Mutations in a minibinder directed at a ficolin-3-like protein

The target is a ficolin-3-like protein from a bilaterian animal, possibly a single domain of a longer chain. Its binding site consists mostly of loops and presents aromatic, aliphatic and charged side chains to a helical minibinder of 64 residues. All structures and binding effects described here are computed predictions rather than measurements.

Target sequence: MVTGICTLTVKSEYEIPVYFDTGTDGGGWIVIQRRINGSTDFYRGWEEYKAGFGNLMGEFWLGNEYIHQLTASGNRELRVELEDEDGQKAFAHYSHFQVLSEEKGYQLNVSGYTGTAGDSLSYHDGMKFSTFDKDNDLRKGNCAIDYEGAWWYKSCVNSNLNGKYGRPTGAAWYFFNNIWEPMKRVEIKIR

Starting binder sequence: QSLKELKFELKDFLSIKEHEVVYNYQKRLKILEKKGGKAAKQIAEVEAALRAFLEEKLKEKEAQ

Here is the predicted structure of the unmutated complex.
Amino acid sequence: MVTGICTLTVKSEYEIPVYFDTGTDGGGWIVIQRRINGSTDFYRGWEEYKAGFGNLMGEFWLGNEYIHQLTASGNRELRVELEDEDGQKAFAHYSHFQVLSEEKGYQLNVSGYTGTAGDSLSYHDGMKFSTFDKDNDLRKGNCAIDYEGAWWYKSCVNSNLNGKYGRPTGAAWYFFNNIWEPMKRVEIKIR
Amino acid sequence: QSLKELKFELKDFLSIKEHEVVYNYQKRLKILEKKGGKAAKQIAEVEAALRAFLEEKLKEKEAQ
Repeated sequence: MVTGICTLTVKSEYEIPVYFDTGTDGGGWIVIQRRINGSTDFYRGWEEYKAGFGNLMGEFWLGNEYIHQLTASGNRELRVELEDEDGQKAFAHYSHFQVLSEEKGYQLNVSGYTGTAGDSLSYHDGMKFSTFDKDNDLRKGNCAIDYEGAWWYKSCVNSNLNGKYGRPTGAAWYFFNNIWEPMKRVEIKIR
Repeated sequence: QSLKELKFELKDFLSIKEHEVVYNYQKRLKILEKKGGKAAKQIAEVEAALRAFLEEKLKEKEAQ
């Protein structure tokens, strides 16, 4: 009902705390990731990305298993809200967003881009999630190690929103300004 | 070949430190552009330096 932390029932089985956004674009958004100040370390392994980490009132990753369960139906849309170092705001919206099961490497299915931030996510469509300790990318090296983050790496990135805060190749969305530069704020949400 | 095209072609080849070099040139260009026409010579010099850096890296990429 109001923006903030509330309880969400998952699969009619159990409840988890989530952050709801009731104001953006008509509301109804479950926030799955936030970056605001670099207070939380995002360079973490597979099990932490699976379970989630951080603080719902600050910086966090909801957890790949919960994101999978919330998107399993294939009826979810994705919104990425970004602010660059100069305070310029933009967004990317995807009409279809799904994260597959762990057995499928939490594979990303995403399509239907609209928005003002440029499309830095469709490049990653169909890729499995990678962390430094589980390398599922298409490159000989390890993208998660090289880009100090965790993402649906390919070879390697057009976006890296779980990267190091404040680093050019860190929390970044290439097509925002057609360069690697750090985003001041990131909020990733589904509805 | 534009600076935009060079940056994109090299985005997966450059190391993290090399990306920081590119970012620092771009940050300096943003500062100079706010000064307007008074900084036109300085802007051209920074753009030339950035182009030289990127072209050298492109040669390295093509040699592999």

On helix 1 of the starting binder, K4 rests against target N178, F8 lies on Y174 and F175, and K11 hydrogen bonds to N158 and the V157 backbone while touching Y174 and W180. On helix 2, H19 meets target T169 and W180, E20 meets P168, and Q26 meets I179. Binder Y23 hydrogen bonds to target E85 and lies against P168, E181 and P182, and binder K30 forms salt bridges with D86 and E181. Each design is compared with the baseline, the best design up to that point.

Once F8L and Q26R are adopted, the binder is predicted to bind more tightly, and this design becomes the baseline. The smaller L8 only grazes target Y174 and F175, while R26 keeps the contact with I179. Binder I16 now reaches target Y147 and T169, as K4 leaves N178 and H19 leaves T169. An aromatic ring at position 8 appears dispensable, although neither mutation can be credited alone.

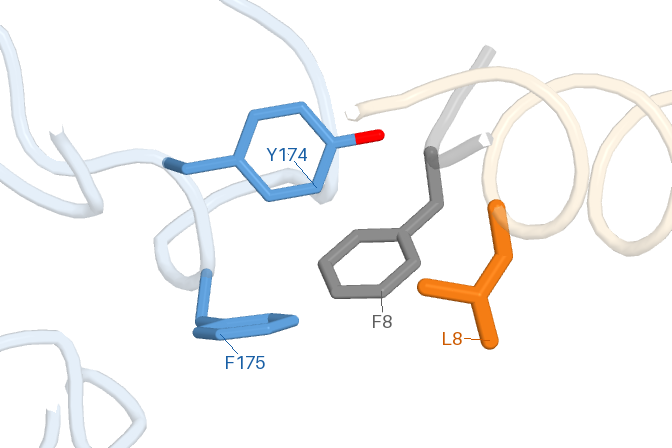
F8L beside target Y174 and F175, with the old side chain in gray, the new one in orange and target residues in blue. Here and below, any dashes link polar atoms that lie close in one sampled model; the text goes by what most predictions agree on, which may be fewer bonds.

The design with L8A and H19W performs worse than the baseline in the prediction. A8 retains only a faint contact with target Y174. Where H19 touches W180, the larger W19 also reaches Y174 and I179. These contacts do not explain the decline, and both mutations are set aside.

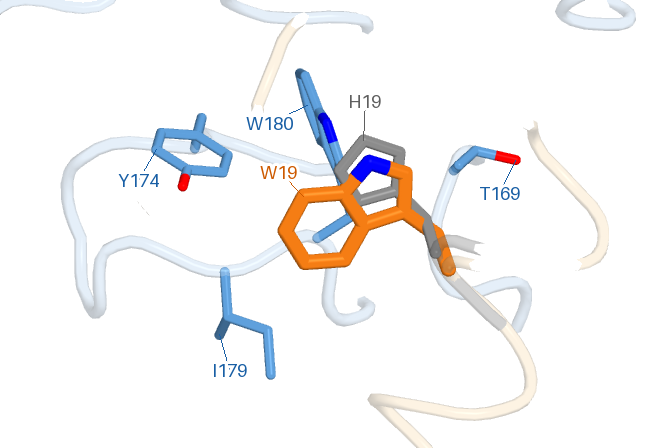
H19W with target T169, Y174, I179 and W180.

If I16R and H19R are introduced, the binder is expected to be a looser partner, so the baseline stands. I16 lies against target D146, Y147 and T169, whereas R16 bonds to the D146 backbone and pairs with E148, close to the like charge of R167. R19 keeps W180 and adds a salt bridge to D146, a hydrogen bond to T169 and contact with Y147. Charge repulsion and the cost of removing water from two arginines may outweigh the new bonds.

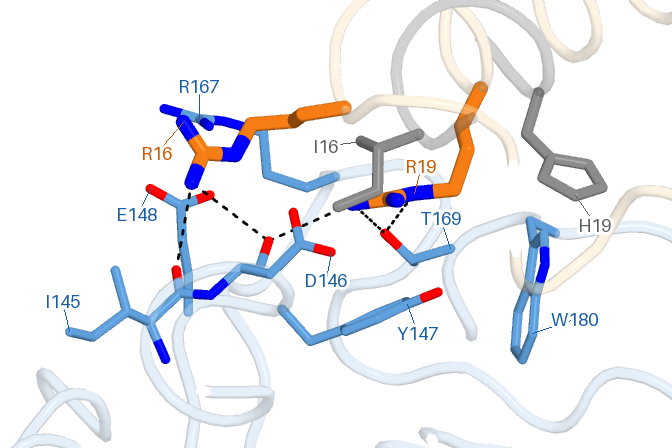
I16R and H19R among target residues including D146, E148, R167 and T169.

The predicted effect of K11Q with I16F is a large reduction in binding, and the pair is rejected. The binder can no longer be placed reliably on the target. Glutamine shortens and neutralizes the side chain that bonds to target N158 and lies along Y174, while phenylalanine brings a rigid ring to the D146, Y147 and T169 patch. Either could be responsible.

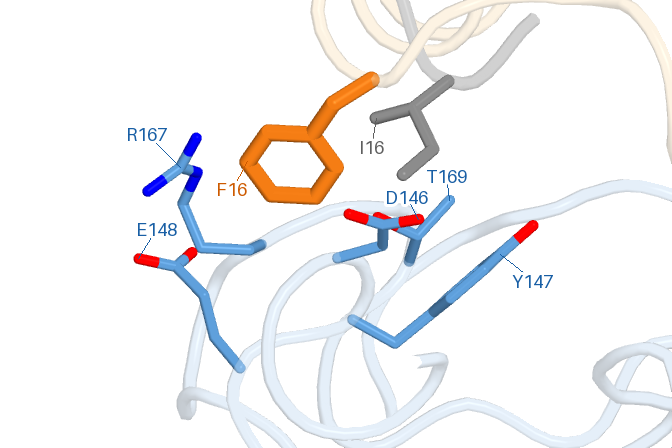
I16F near target D146, Y147, E148, R167 and T169.

For L8A, I16T, I31K and L50Y together, the computed verdict is beneficial, and all four enter the baseline. A8 has no lasting target contact, and neither do positions 31 on helix 2 and 50 on helix 3, before or after mutation. T16, branched like isoleucine but smaller and more polar, keeps target Y147 and T169 and releases D146. Binder K7 gains a hydrogen bond to the N178 backbone, and H19 regains T169. The source of the gain is unresolved, but L8A is evidently tolerable in this setting.

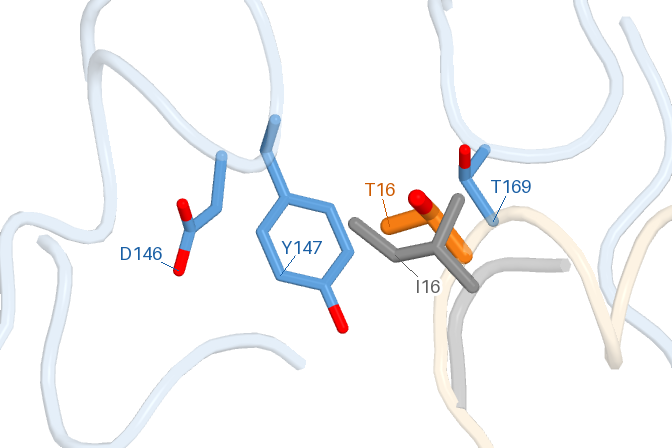
I16T beside target D146, Y147 and T169.

With V22A and R26P in place, the modelled binder holds the target far more loosely, and neither is kept. Both helix 2 positions lose their contact with target I179. Binder K7 also loses its bond to N178, and Y23 no longer packs against E85. Proline lacks the backbone NH that a helix needs, so distortion of helix 2 may compound the loss of cover over I179.

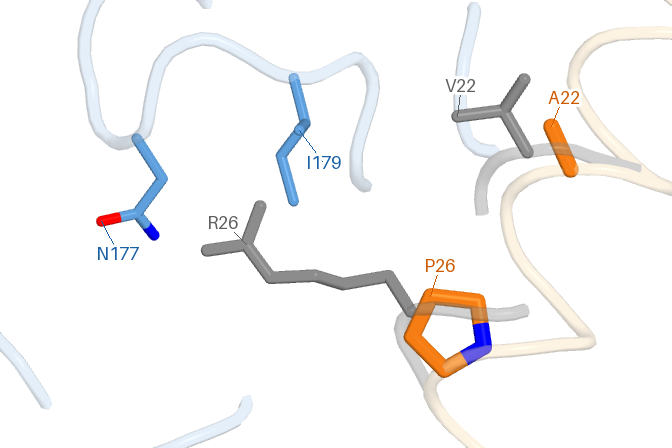
V22A and R26P near target N177 and I179.

The H19V and E20W design is predicted to perform far worse than the baseline and is discarded. V19 keeps target T169 and W180 and adds P168, W20 extends the P168 contact to R167, and binder R26 gains a salt bridge to E181. The added contacts give no clear reason for the loss. One possibility is that an acid suits the neighborhood of the positive R167 better than a bulky neutral ring does.

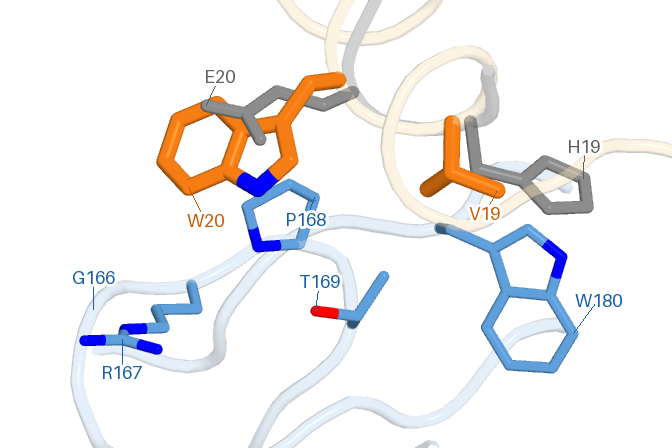
H19V and E20W with target G166, R167, P168, T169 and W180.

Introducing K11A, T16F, E20R and R26A is expected to make the binder a far weaker partner, leaving the baseline unchanged. No dependable bound arrangement emerges. The alanines remove the side chains that reach target N158, Y174 and I179, F16 adds bulk by Y147, and R20 puts a positive charge near R167. Since position 11 again changes alongside F16, their effects remain entangled.

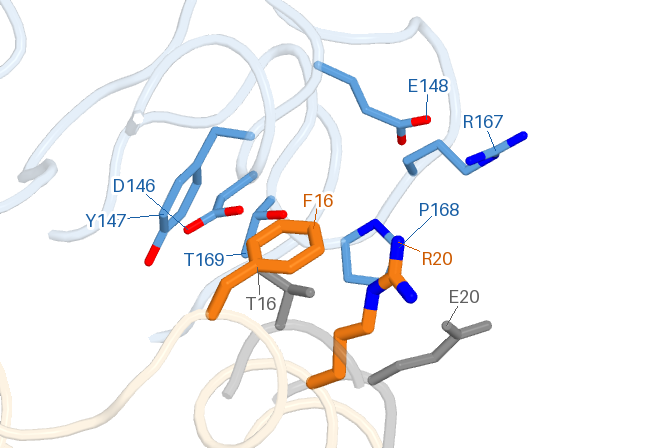
T16F and E20R near target Y147, R167, P168 and T169.

Y23D with K30L sharply reduces predicted binding and is not retained. The position of the binder becomes uncertain. Aspartate removes the ring that covers target P168 and P182 and places a negative charge near E85 and E181, while leucine cannot continue the salt bridge from K30 to D86. Both changes plausibly conflict with this acidic part of the site.

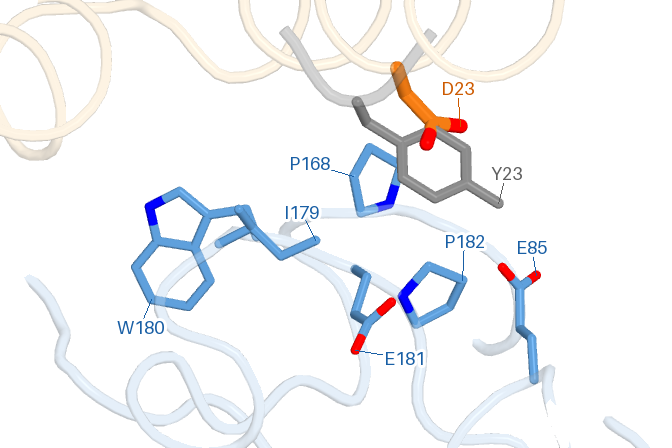
Y23D with target residues including E85, P168, E181 and P182.

K7Q with H19W is computed to be beneficial, and this design becomes the baseline. Q7 trades the hydrogen bond to the target N178 backbone for contact with I179. W19 keeps T169 and W180 and also reaches I179. Binder R26 gains a salt bridge to E181, while V22 leaves I179 and Y23 leaves E181. The broad indole ring may cover this largely nonpolar patch well, but H19W also appeared in a weaker design, where it touched Y174 rather than T169. Its value may depend on the surrounding sequence, or K7Q may supply the gain.

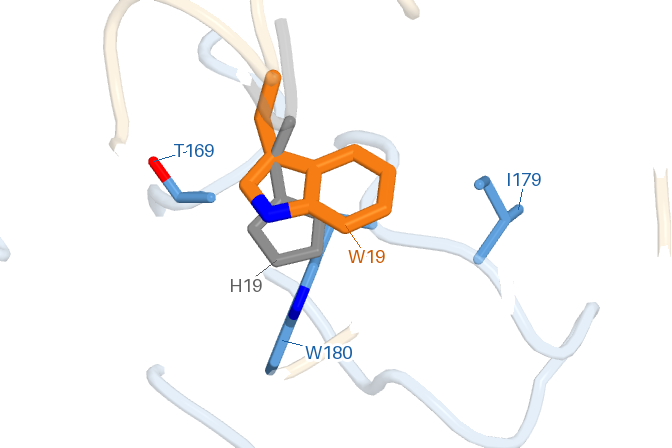
H19W with target T169, I179 and W180.

Once Y23F and R26A are made, the binder is predicted to bind far more loosely, and both are dropped. F23 still covers target P168 and P182 and picks up E181, but it lacks the hydroxyl that bonds to E85. A26 loses both I179 and the salt bridge to E181, and binder W19 also slips off I179. The loss of two polar links to the acidic patch is a likely cause, though their shares are unknown.

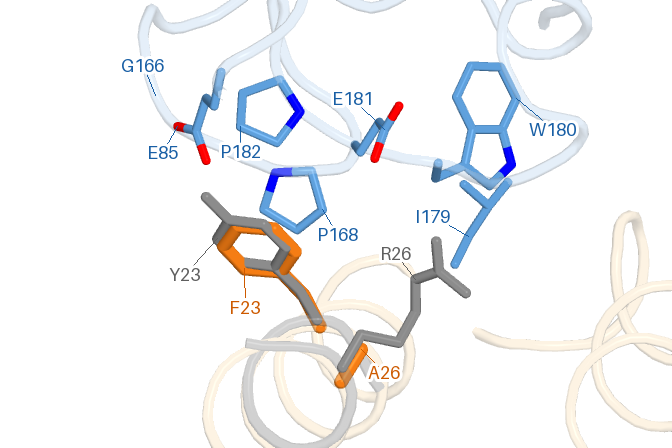
Y23F and R26A near target E85, P168, I179, E181 and P182.

The design with T16V and K38A performs on par with the baseline in the prediction and does not replace it. V16 keeps target Y147 but loses T169, and position 38, in a binder loop, has no stable target contact with either side chain. Valine resembles threonine in shape, which suggests that the hydroxyl at position 16 is not essential.

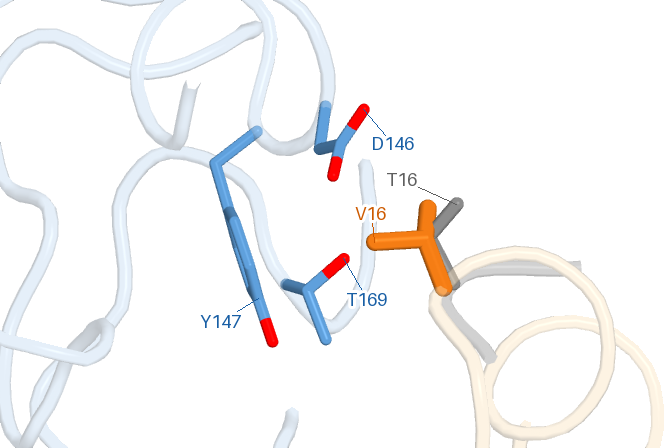
T16V beside target D146, Y147 and T169.

If T16A and R26Q are introduced, the binder is expected to be a much looser partner, and the baseline stays. A16 only skims target D146, Y147 and T169. Q26 still touches I179 but cannot form the salt bridge to E181, and binder W19 loses I179. A new bond from binder Q7 to the N178 backbone and renewed contact between Y23 and E181 apparently fail to compensate for the thinner packing and lost charge pair.

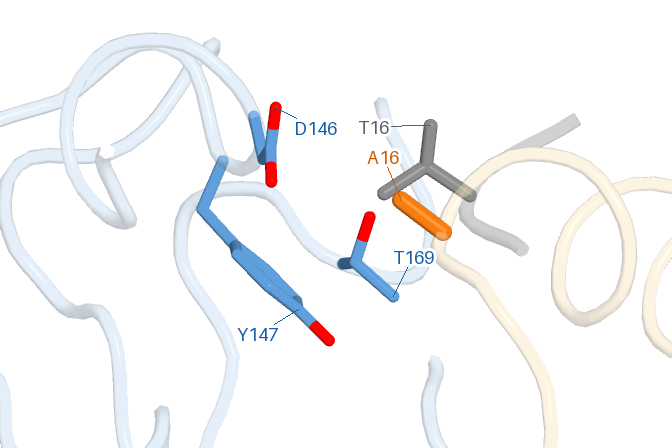
T16A beside target D146, Y147 and T169.

The combination of W19Y, E20T, Y23A and R26D greatly reduces predicted binding and is rejected. It yields no trustworthy model of the complex. Y19 offers a smaller ring to target I179 and W180, T20 gives up the salt bridge that E20 makes with R167 in the baseline, A23 removes the ring and hydroxyl serving P168, P182 and E85, and D26 sets a like charge by E181. No single cause can be identified.

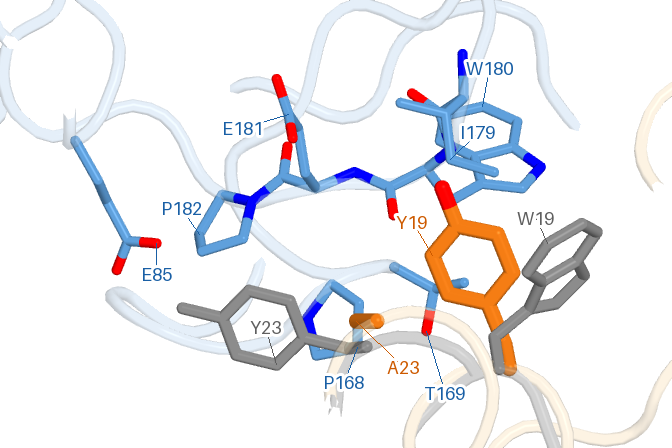
W19Y and Y23A laid onto the earlier design's pose, near target E85, P168, I179 and W180.

For E20P with K30M, the computed verdict is strongly detrimental, and neither is kept. The binding orientation is left undetermined. The mutations remove the charges that pair with target R167 and D86, and proline may also disturb helix 2. Methionine approximates the length of lysine but offers no charge to D86.

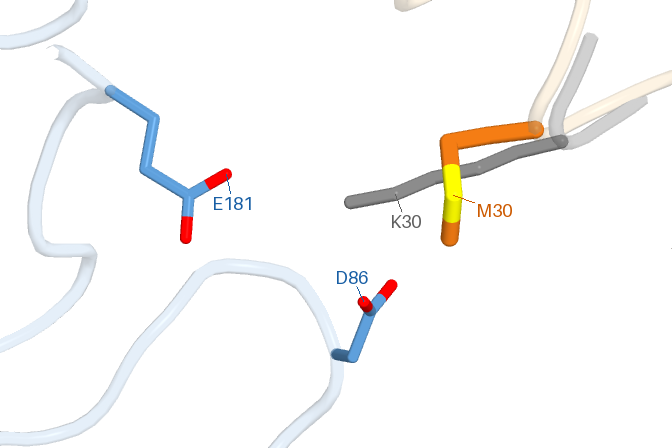
K30M laid onto the earlier design's pose, beside target D86 and E181.

With E20S and R26L adopted, modelled binding is far weaker, so the baseline is retained. Again the binder finds no reliable placement. Leucine could in principle still cover target I179, but the salt bridges to R167 and E181 both become impossible. As no proline is involved, this result points more directly to the charge pairs, without separating them.

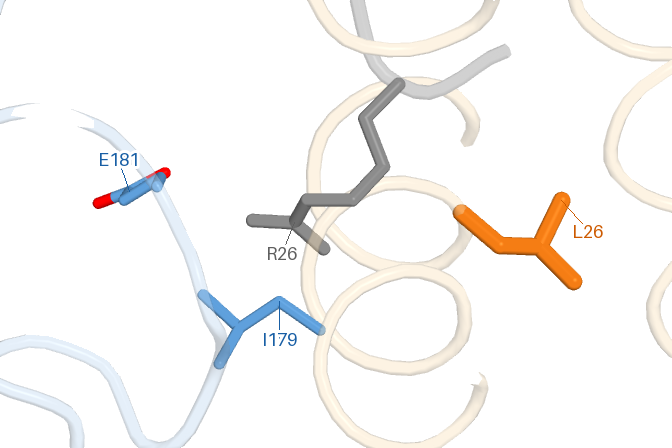
R26L laid onto the earlier design's pose, beside target I179 and E181.

The K11R and R26A design is predicted to perform far worse than the baseline and is not carried forward. R11 reproduces the hydrogen bond to target N158 and the contact with Y174. A26 loses I179 and E181, and binder W19 again leaves I179, while Y23 regains E181. The preserved contacts at position 11 make R26A the likelier cause, although a cost from K11R cannot be excluded.

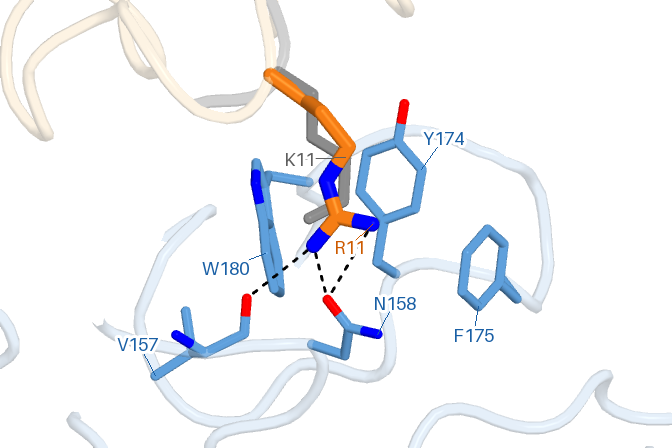
K11R with target V157, N158, Y174, F175 and W180.

The best design overall is the baseline established by K7Q and H19W. It differs from the start by K7Q, F8A, I16T, H19W, Q26R, I31K and L50Y, and it is predicted to bind far better, with a confidently modelled interface.

Final binder sequence: QSLKELQAELKDFLSTKEWEVVYNYRKRLKKLEKKGGKAAKQIAEVEAAYRAFLEEKLKEKEAQ

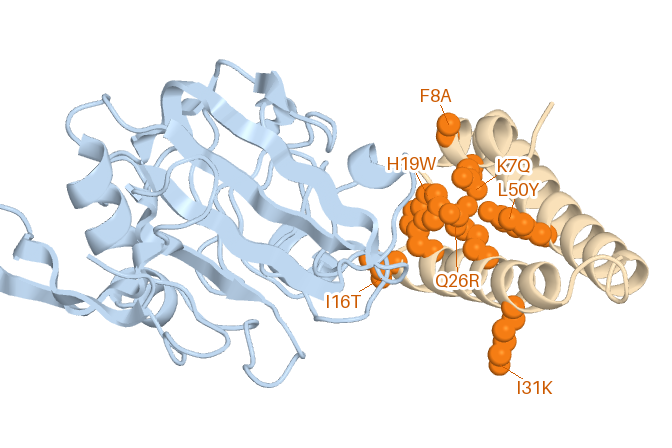
The final complex, with the target in pale blue, the binder in pale orange and side chains that differ from the start as orange spheres.

The predictions favor an interface carried mainly by helix 2, with nonpolar packing flanked by complementary charges. They favor an acid at binder position 20 for target R167, arginine at 26 to cover I179 and pair with E181, and lysine at 30 for D86. Tyrosine at 23 supplies both a ring for P168 and P182 and a hydroxyl for E85. Position 16 suits a compact, branched side chain such as threonine or valine against Y147. Tryptophan at 19 spans T169, I179 and W180, at least alongside Q7, which also touches I179. On helix 1, a long, positive side chain at 11 reaches N158 and Y174, with lysine the best supported, while position 8 can be small.

The predictions disfavor designs that remove the charges at 11, 20, 26 or 30, put proline in helix 2, place acids facing E85 or E181, or make position 16 either very bulky or as small as alanine. Extra contacts alone do not ensure better predicted binding. Because every design changes at least two residues, these preferences are inferences from combinations of mutations.